Scientist: The target is an Lrp/AsnC family transcriptional regulator from a Thermoprotei archaeon: MVEAYIHIRVETGKGPEVIKQLRALPEVKEVHPVTGPYDIIAKIEVTNTKALTELLVTKMHKIEGIRDTTTSIILD

The starting nanobody, numbered sequentially, is: EVQLVESGGGLVQAGESLRLSCAASGSDLDDAYVGWYRQPPGKQREGVAAIDPEGTIDYAESVKGRFAISKANAKNTVYLQMNSLRPEDTAVYYCKVMDILRTYWGQGTQVTVSS

In silico complex, binder last:
């Protein structure tokens, strides 16, 4: 079981739609708009590193409006 | 540190071809999403073409049949072959790489298509 936080920047005006699409993904357990250099933080849970790659690199790029992502894998 | 360097842009006439290159360093393209985006004058950045880690290729409808994305893993480089160029293809073209850690963008290369 792998857990991670994903920090997301979105294109101008796309925040609400990106949040909606993120919340629709079963791997995504929490989604919050935030202040600071990122617009959204999401907490995700996947079974293994192959599933993490599929979520981040294959599924999330299909969400219109995501500009940048940064992943923090939880190590404990 | 990951660096992406685009090249191959320039000024061409409608109907001509260009090949863009994006050389990556500091990151291996084998397990990454790689793609090309463009920003036309006065418009937001839009997706053009992409290859996911499983090899699935997607194109924007406006470029299907004219543009071809490819990847040379041994050279850690992604390419965009742009054929039958039109004035509406005029934009700054950006390379995008996404791995499990973050998203990376190149600095952009200008493509200008005159009629």
């Amino acid at each position: 079981m792998v857990e991670a936080y994903i920090h997301i920047r979105v294109e101008t005006g796309k925040g609400p739609e990106v949040i909606k699409q993120l919340r629709a993904l079963p791997e995504v357990k929490e989604v919050h708009p935030v202040t600071g250099p990122y617009d959204i933080i999401a907490k995700i849970e996947v079974t293994n590193t192959k599933a993490l790659t599929e979520l981040l690199v294959t599924k999330m790029h299909k969400i219109e409006g995501i500009r940048d992502t940064t992943t923090s894998i939880i190590l404990d | 540190e990951v660096q992406l360097v685009e090249s191959g842009g320039g000024l061409v006439q409608a109907g001509e071809s260009l090949r863009l290159s994006c050389a990556a360093s500091g990151s291996d393209l084998d397990d990454a999403y790689v793609g090309w985006y463009r920003q036309p004058p006065g418009k937001q950045r839009e997706g053009v073409a992409a290859i996911d880690p499983e090899g699935t290729i997607d194109y924007a409808e406006s470029v299907k049949g004219r543009f071809a994305i490819s990847k040379a893993n041994a050279k850690n480089t992604v390419y965009l072959q742009m054929n039958s160029l039109r004035p509406e293809d005029t934009a700054v073209y950006y390379c995008k790489v996404m791995d499990i850690l973050r998203t990376y963008w190149g600095q952009g290369t200008q493509v200008t298509v005159s009629s």

Where do they meet?

Colleague: The nanobody's CDR3 runs along a target strand, Arg67 to Thr71, and reaches a helical face bearing Thr53, Leu56, Val57 and His61. Every structure and outcome here is a computed prediction, not a lab result.

Scientist: Ile100Val and the starting design, our incumbent, are predicted to bind about equally. True or false?

Colleague: True. The shorter CDR3 side chain loses target Leu56 but keeps Thr53 and the backbone hydrogen bond to Thr71, which may matter more.

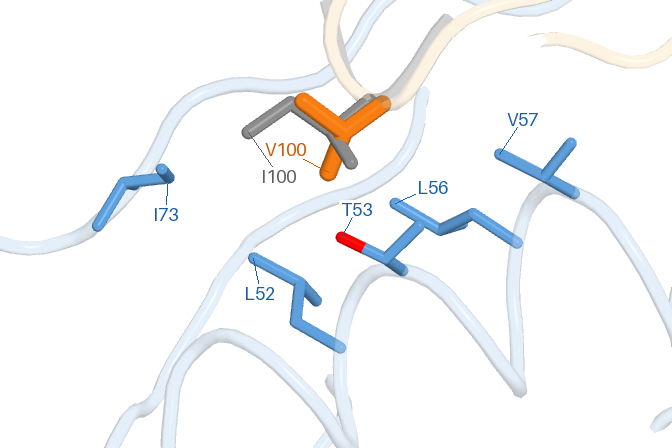
Ile100Val near target Thr53 and Leu56, with the old side chain gray, the new one orange and target residues blue. Throughout, dashed lines are the polar contacts of just the one model drawn; the text goes by what most predictions agree on, which may be fewer bonds.

Scientist: Tag the prediction for Asp99Leu: better, worse or tie.

Colleague: Tie. Either CDR3 residue only grazes target Val57, while the neighboring Ile100 trades target Leu56 for Leu52.

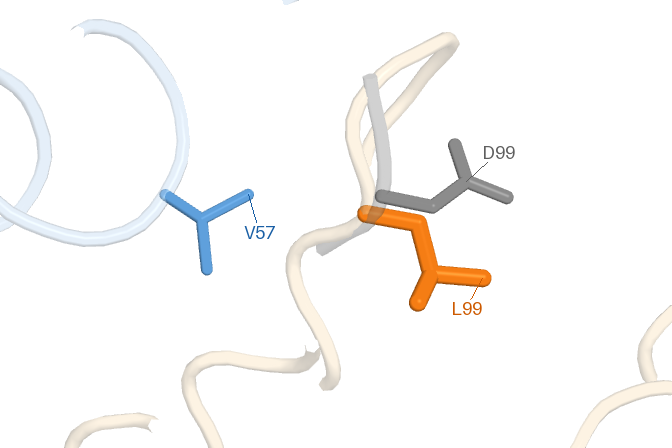
Asp99Leu beside target Val57.

Scientist: Which way does predicted binding move with Tyr33Val?

Colleague: It stays about flat. This CDR1 position keeps target His61 and adds Val57, and binder Met98 gains Leu56 and Thr69. The extra contacts bring no evident benefit.

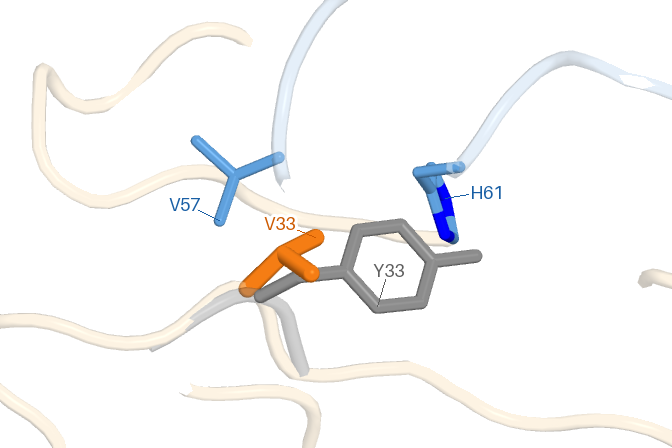
Tyr33Val with target Val57 and His61.

Scientist: Does a variant with Tyr33Phe, Asp52Ser, Leu101Phe and Arg102Pro match the incumbent's predicted binding?

Colleague: No, it is far worse, with no reliable placement. In the incumbent, Tyr33 meets target His61, CDR2's Asp52 brushes Thr58, Leu101 pairs backbones with Thr71, and Arg102 rests on Thr70. Proline might distort that pairing, but no replacement is isolated.

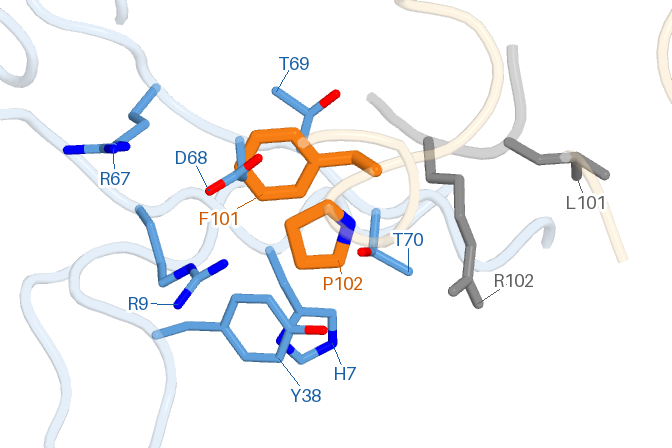
Leu101Phe and Arg102Pro laid onto the earlier pose, near target Arg67 to Thr70.

Scientist: How would you tag the prediction for Tyr33Trp, Asp99Leu, Ile100Val and Arg102Ala?

Colleague: Better, and all four enter the new incumbent. Trp33 adds a hydrogen bond to target His61, Leu99 still grazes Val57, Val100 swaps Leu56 for Leu52, and Ala102 largely releases Thr70. Elsewhere, binder Lys96 bonds to the target's Ile66 backbone and Trp105 leans on Arg67. Leu99 and Val100 each tied alone, which suggests Trp33, Ala102 or the combination is responsible.

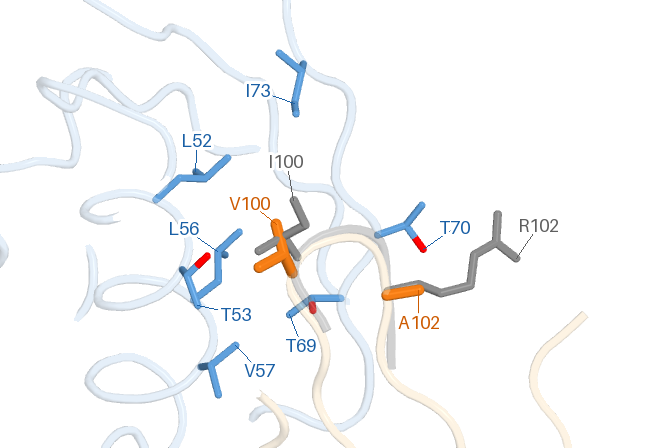
Ile100Val and Arg102Ala with target Leu52, Thr53, Thr69 and Thr70.

Scientist: Where does Glu54Asp take predicted binding?

Colleague: Essentially nowhere. Neither acid holds a lasting target contact from this CDR2 position, so Glu54 stays.

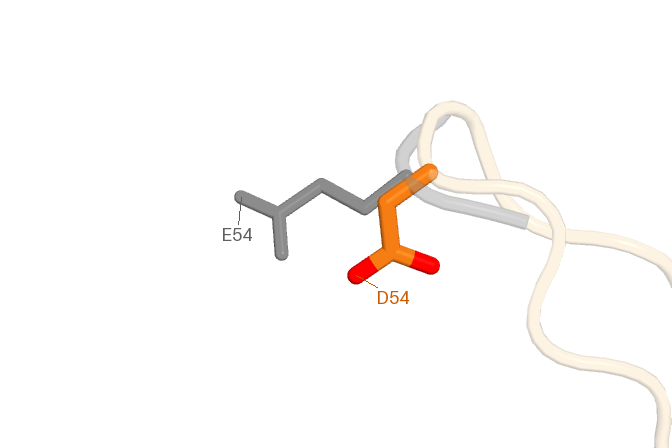
Glu54Asp, with no target residue close enough to draw.

Scientist: Asp58Glu leaves predicted binding about equal. True or false?

Colleague: True. Even lengthened, this CDR2 side chain finds no consistent partner on the target.

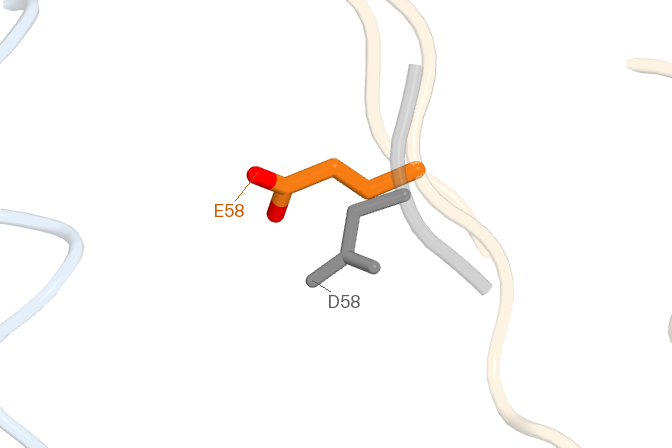
Asp58Glu, with no target residue near enough to show.

Scientist: Is Leu101Phe with Thr103Asn predicted to be better, worse or a tie?

Colleague: Worse. Both CDR3 positions keep their backbone pairing, Phe101 adds target Ile73, and Asn103 reaches the Arg67 backbone. However, threonine's hydrogen bond to the Thr69 side chain disappears. Threonine also suits strands better than asparagine, though either replacement could be at fault.

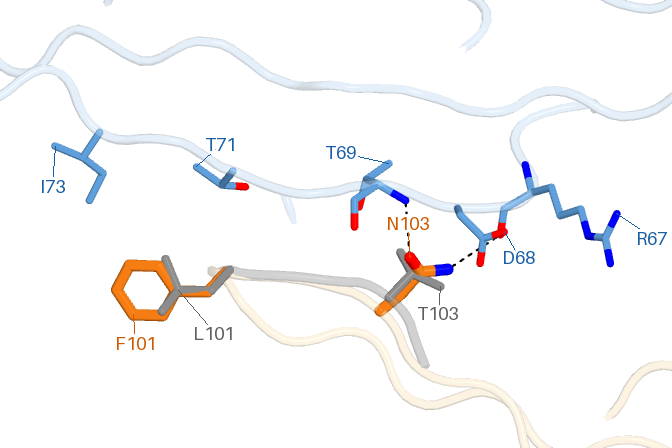
Leu101Phe and Thr103Asn along target Arg67 to Thr69, Thr71 and Ile73.

Scientist: In which direction does Lys96Asp send predicted binding?

Colleague: Sharply downward, leaving no dependable pose. Lys96, at the base of CDR3, donates a hydrogen bond to the target's Ile66 backbone. Aspartate is short and negative and cannot donate to a carbonyl, which probably explains the loss.

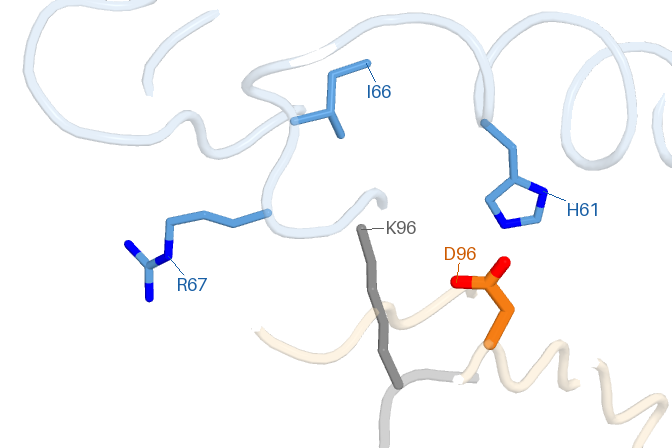
Lys96Asp near target His61, Ile66 and Arg67.

Scientist: Lys96Glu with Leu101His is predicted to equal the incumbent. True or false?

Colleague: False; it is far worse, and its position is uncertain. Glutamate has more reach than aspartate but still cannot supply lysine's bond to target Ile66. His101, at the position paired with Thr71, may also contribute.

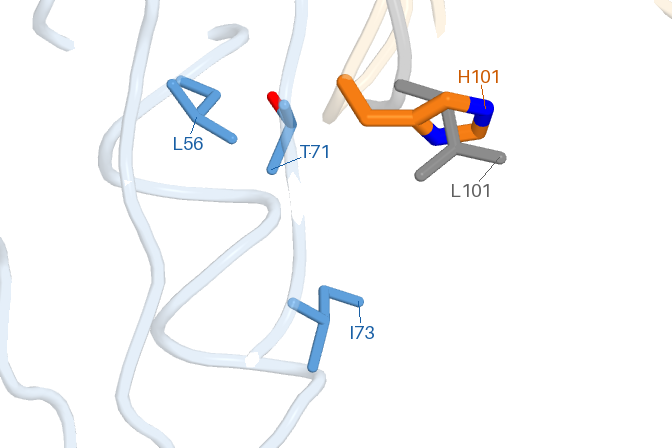
Leu101His laid onto the earlier pose, near target Leu56, Thr71 and Ile73.

Scientist: What tag does the prediction for Thr103Pro get?

Colleague: Worse by a wide margin, with no convincing complex. Thr103 lies against target Asp68 and bonds to Thr69 through both backbone and side chain. Proline lacks the backbone NH and the hydroxyl, so it likely breaks the strand pairing.

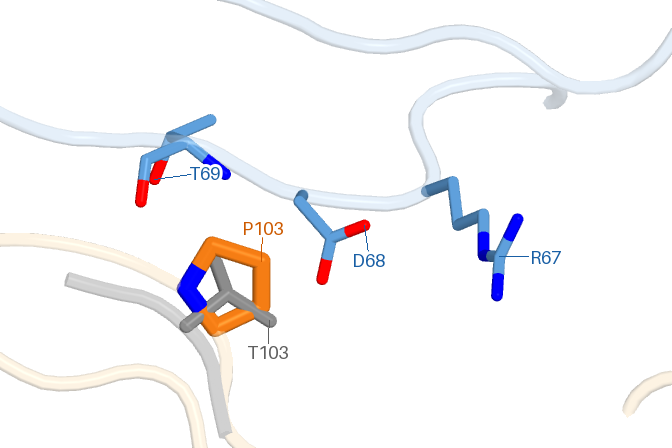
Thr103Pro laid onto the earlier pose, beside target Arg67, Asp68 and Thr69.

Scientist: How does predicted binding move with Trp33Lys and Glu54Asp?

Colleague: Upward, and both carry forward. Tryptophan lay against target His61 and bonded to it, whereas lysine bonds to its backbone. Asp54 still has no partner. Binder Gln44 gains the target's Thr12 backbone, and Thr103 shifts a hydrogen bond from Thr69 to Asp68. Since Glu54Asp tied alone, lysine is the likelier cause, perhaps because its amine suits a carbonyl near the helix end.

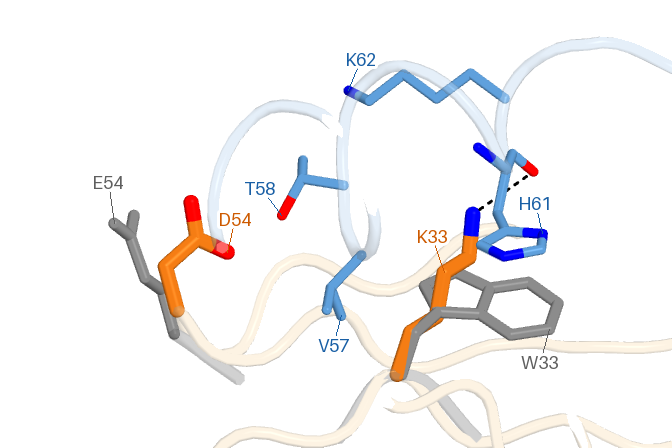
Trp33Lys and Glu54Asp with target Val57, Thr58, His61 and Lys62.

Scientist: Does Lys96Met with Leu101Asn leave predicted binding about the same?

Colleague: No, it falls steeply, and the pose is unresolved. In this incumbent Lys96 bonds to the target's Arg67 backbone, and Leu101 pairs with Thr71. Methionine has length but no donor, again suggesting the amine matters, although Asn101 confounds the comparison.

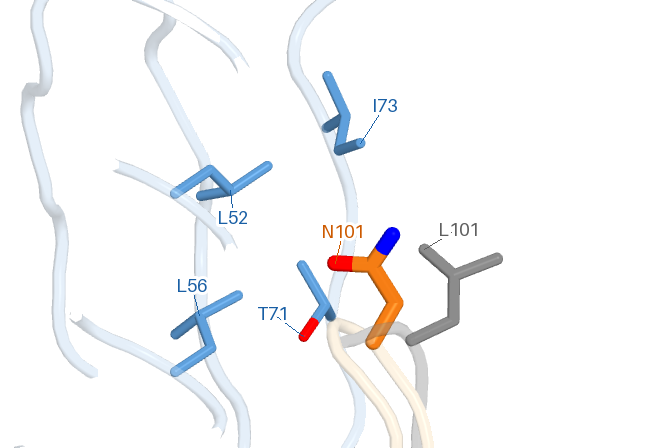
Leu101Asn laid onto the earlier pose, near target Leu52, Leu56, Thr71 and Ile73.

Scientist: Tag the prediction for Pro53Ser.

Colleague: Better, making it the incumbent. Serine keeps only a glancing contact where proline sat against target Val57, but binder Asp54 now forms a salt bridge with target Lys62. Removing the ring may let CDR2 adjust. Thr103 returns to resting against Asp68, while hydrogen bonds from binder Gln44 to Thr12, Thr103 to Asp68 and Trp105 to Arg67 drop out.

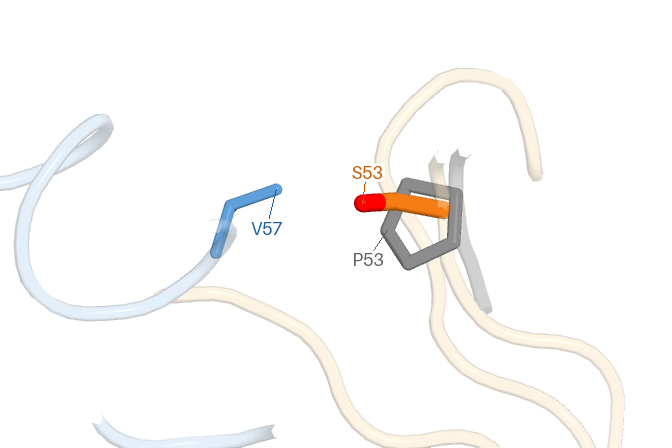
Pro53Ser beside target Val57, with the old binder laid onto the new pose.

Scientist: Which way do Leu99Tyr and Leu101Val move predicted binding?

Colleague: Far downward, with no trustworthy placement. Leu99 skims target His61 and Thr69, while Leu101 both pairs with Thr71 and lies against it. Tyrosine could crowd the interface, or valine could offer too little contact; the two are not separated.

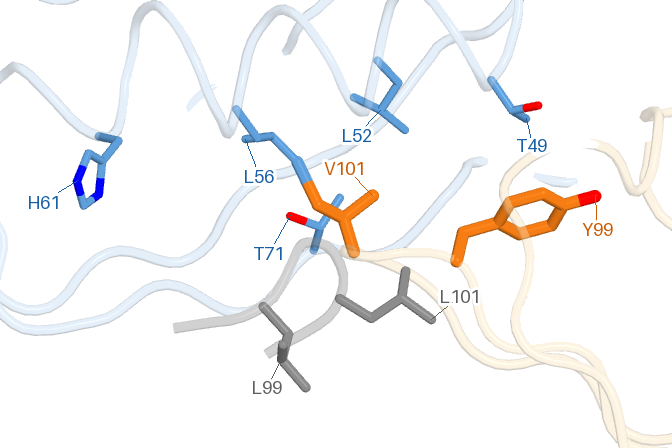
Leu99Tyr and Leu101Val with target Leu52, Leu56, His61 and Thr71.

Scientist: Met98Ile, Leu99Phe, Val100Leu and Thr103Ser together are predicted to equal the incumbent. True or false?

Colleague: False; the variant is much worse and has no settled pose. It alters Met98 against target His61, Leu99 beside it, Val100 against Thr53 and Thr103 against Asp68. Reshaping so much of CDR3 may spoil its fit, but the culprit is unclear.

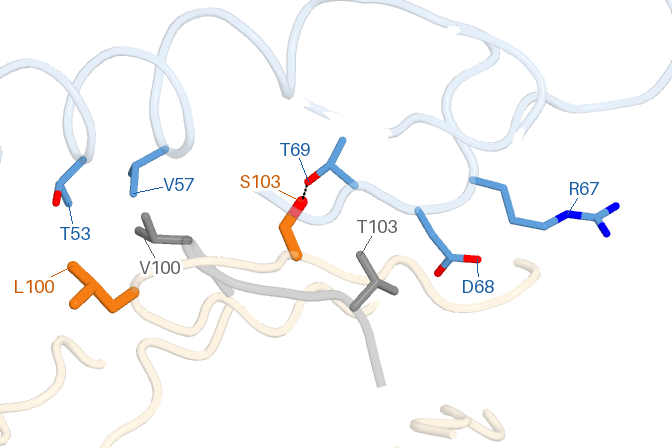
Val100Leu and Thr103Ser with target Thr53, Val57 and Arg67 to Thr69.

Scientist: What is the predicted tag for Asp31Ser, Ser53Gly, Val100Leu and Leu101Val?

Colleague: Worse. Ser31 in CDR1 loses a faint contact with target Thr53, and both it and Gly53 just brush Val57. Leu100 moves from Thr53 to Leu52 and Leu56, while Val101 keeps the backbone bond to Thr71 but loses the packing. That loss or glycine's flexibility could be responsible.

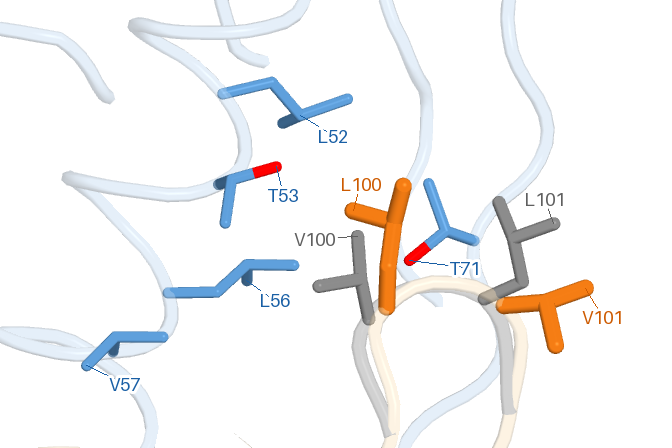
Val100Leu and Leu101Val among target Leu52, Thr53, Leu56, Val57 and Thr71.

Scientist: Where does predicted binding go with Asp31His?

Colleague: Upward, and the replacement is kept. Aspartate only skirts target Thr53 and Val57, whereas histidine settles against Val57. A largely neutral ring plausibly suits that nonpolar side chain better than a carboxylate does.

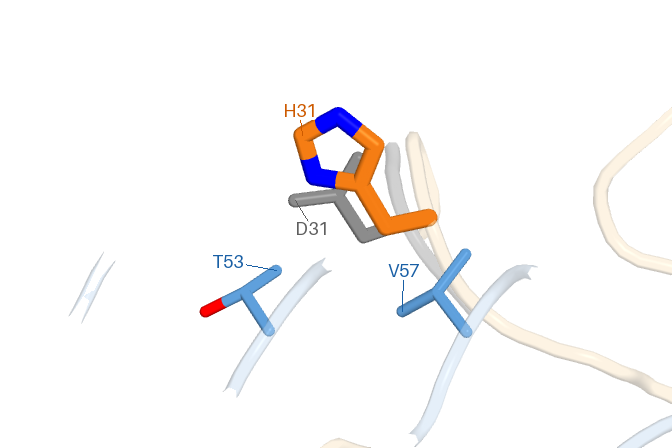
Asp31His near target Thr53 and Val57.

Scientist: Which design is best overall?

Colleague: That one, combining Asp31His, Tyr33Lys, Pro53Ser, Glu54Asp, Asp99Leu, Ile100Val and Arg102Ala. It is predicted to bind far better than the start, with a confidently modelled interface: EVQLVESGGGLVQAGESLRLSCAASGSDLDHAKVGWYRQPPGKQREGVAAIDSDGTIDYAESVKGRFAISKANAKNTVYLQMNSLRPEDTAVYYCKVMLVLATYWGQGTQVTVSS

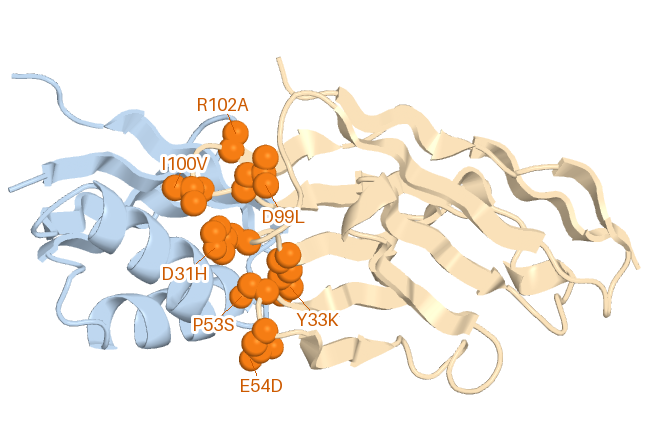
The final complex, target pale blue and binder pale orange, with side chains that differ from the start as orange spheres.

Scientist: So what does this target want from a binder?

Colleague: The predictions favor a CDR3 that pairs with the target's strand: Val100 and Leu101 bonded to Thr71, and Thr103 to Thr69. Valine or isoleucine serves at binder position 100, against target Thr53. Around this core, Met98 covers target His61 and Asp68, while framework Trp105 meets Arg67 and Asp68, and Tyr37 bonds to Glu11.

They also favor lysines at binder positions 96 and 33, donating to the target's Arg67 and His61 backbones. Along the helix, they prefer His31 against Val57, a small Ser53 that bonds to Val57's backbone in the final model, and acidic Asp54 opposite Lys62.

Avoid losing Lys96 or putting proline in the paired stretch. Leu101 is safest left alone, although it was only ever replaced alongside other residues. Swapping one acid for another away from the target does little alone, and extra nonpolar contact does not by itself ensure better predicted binding.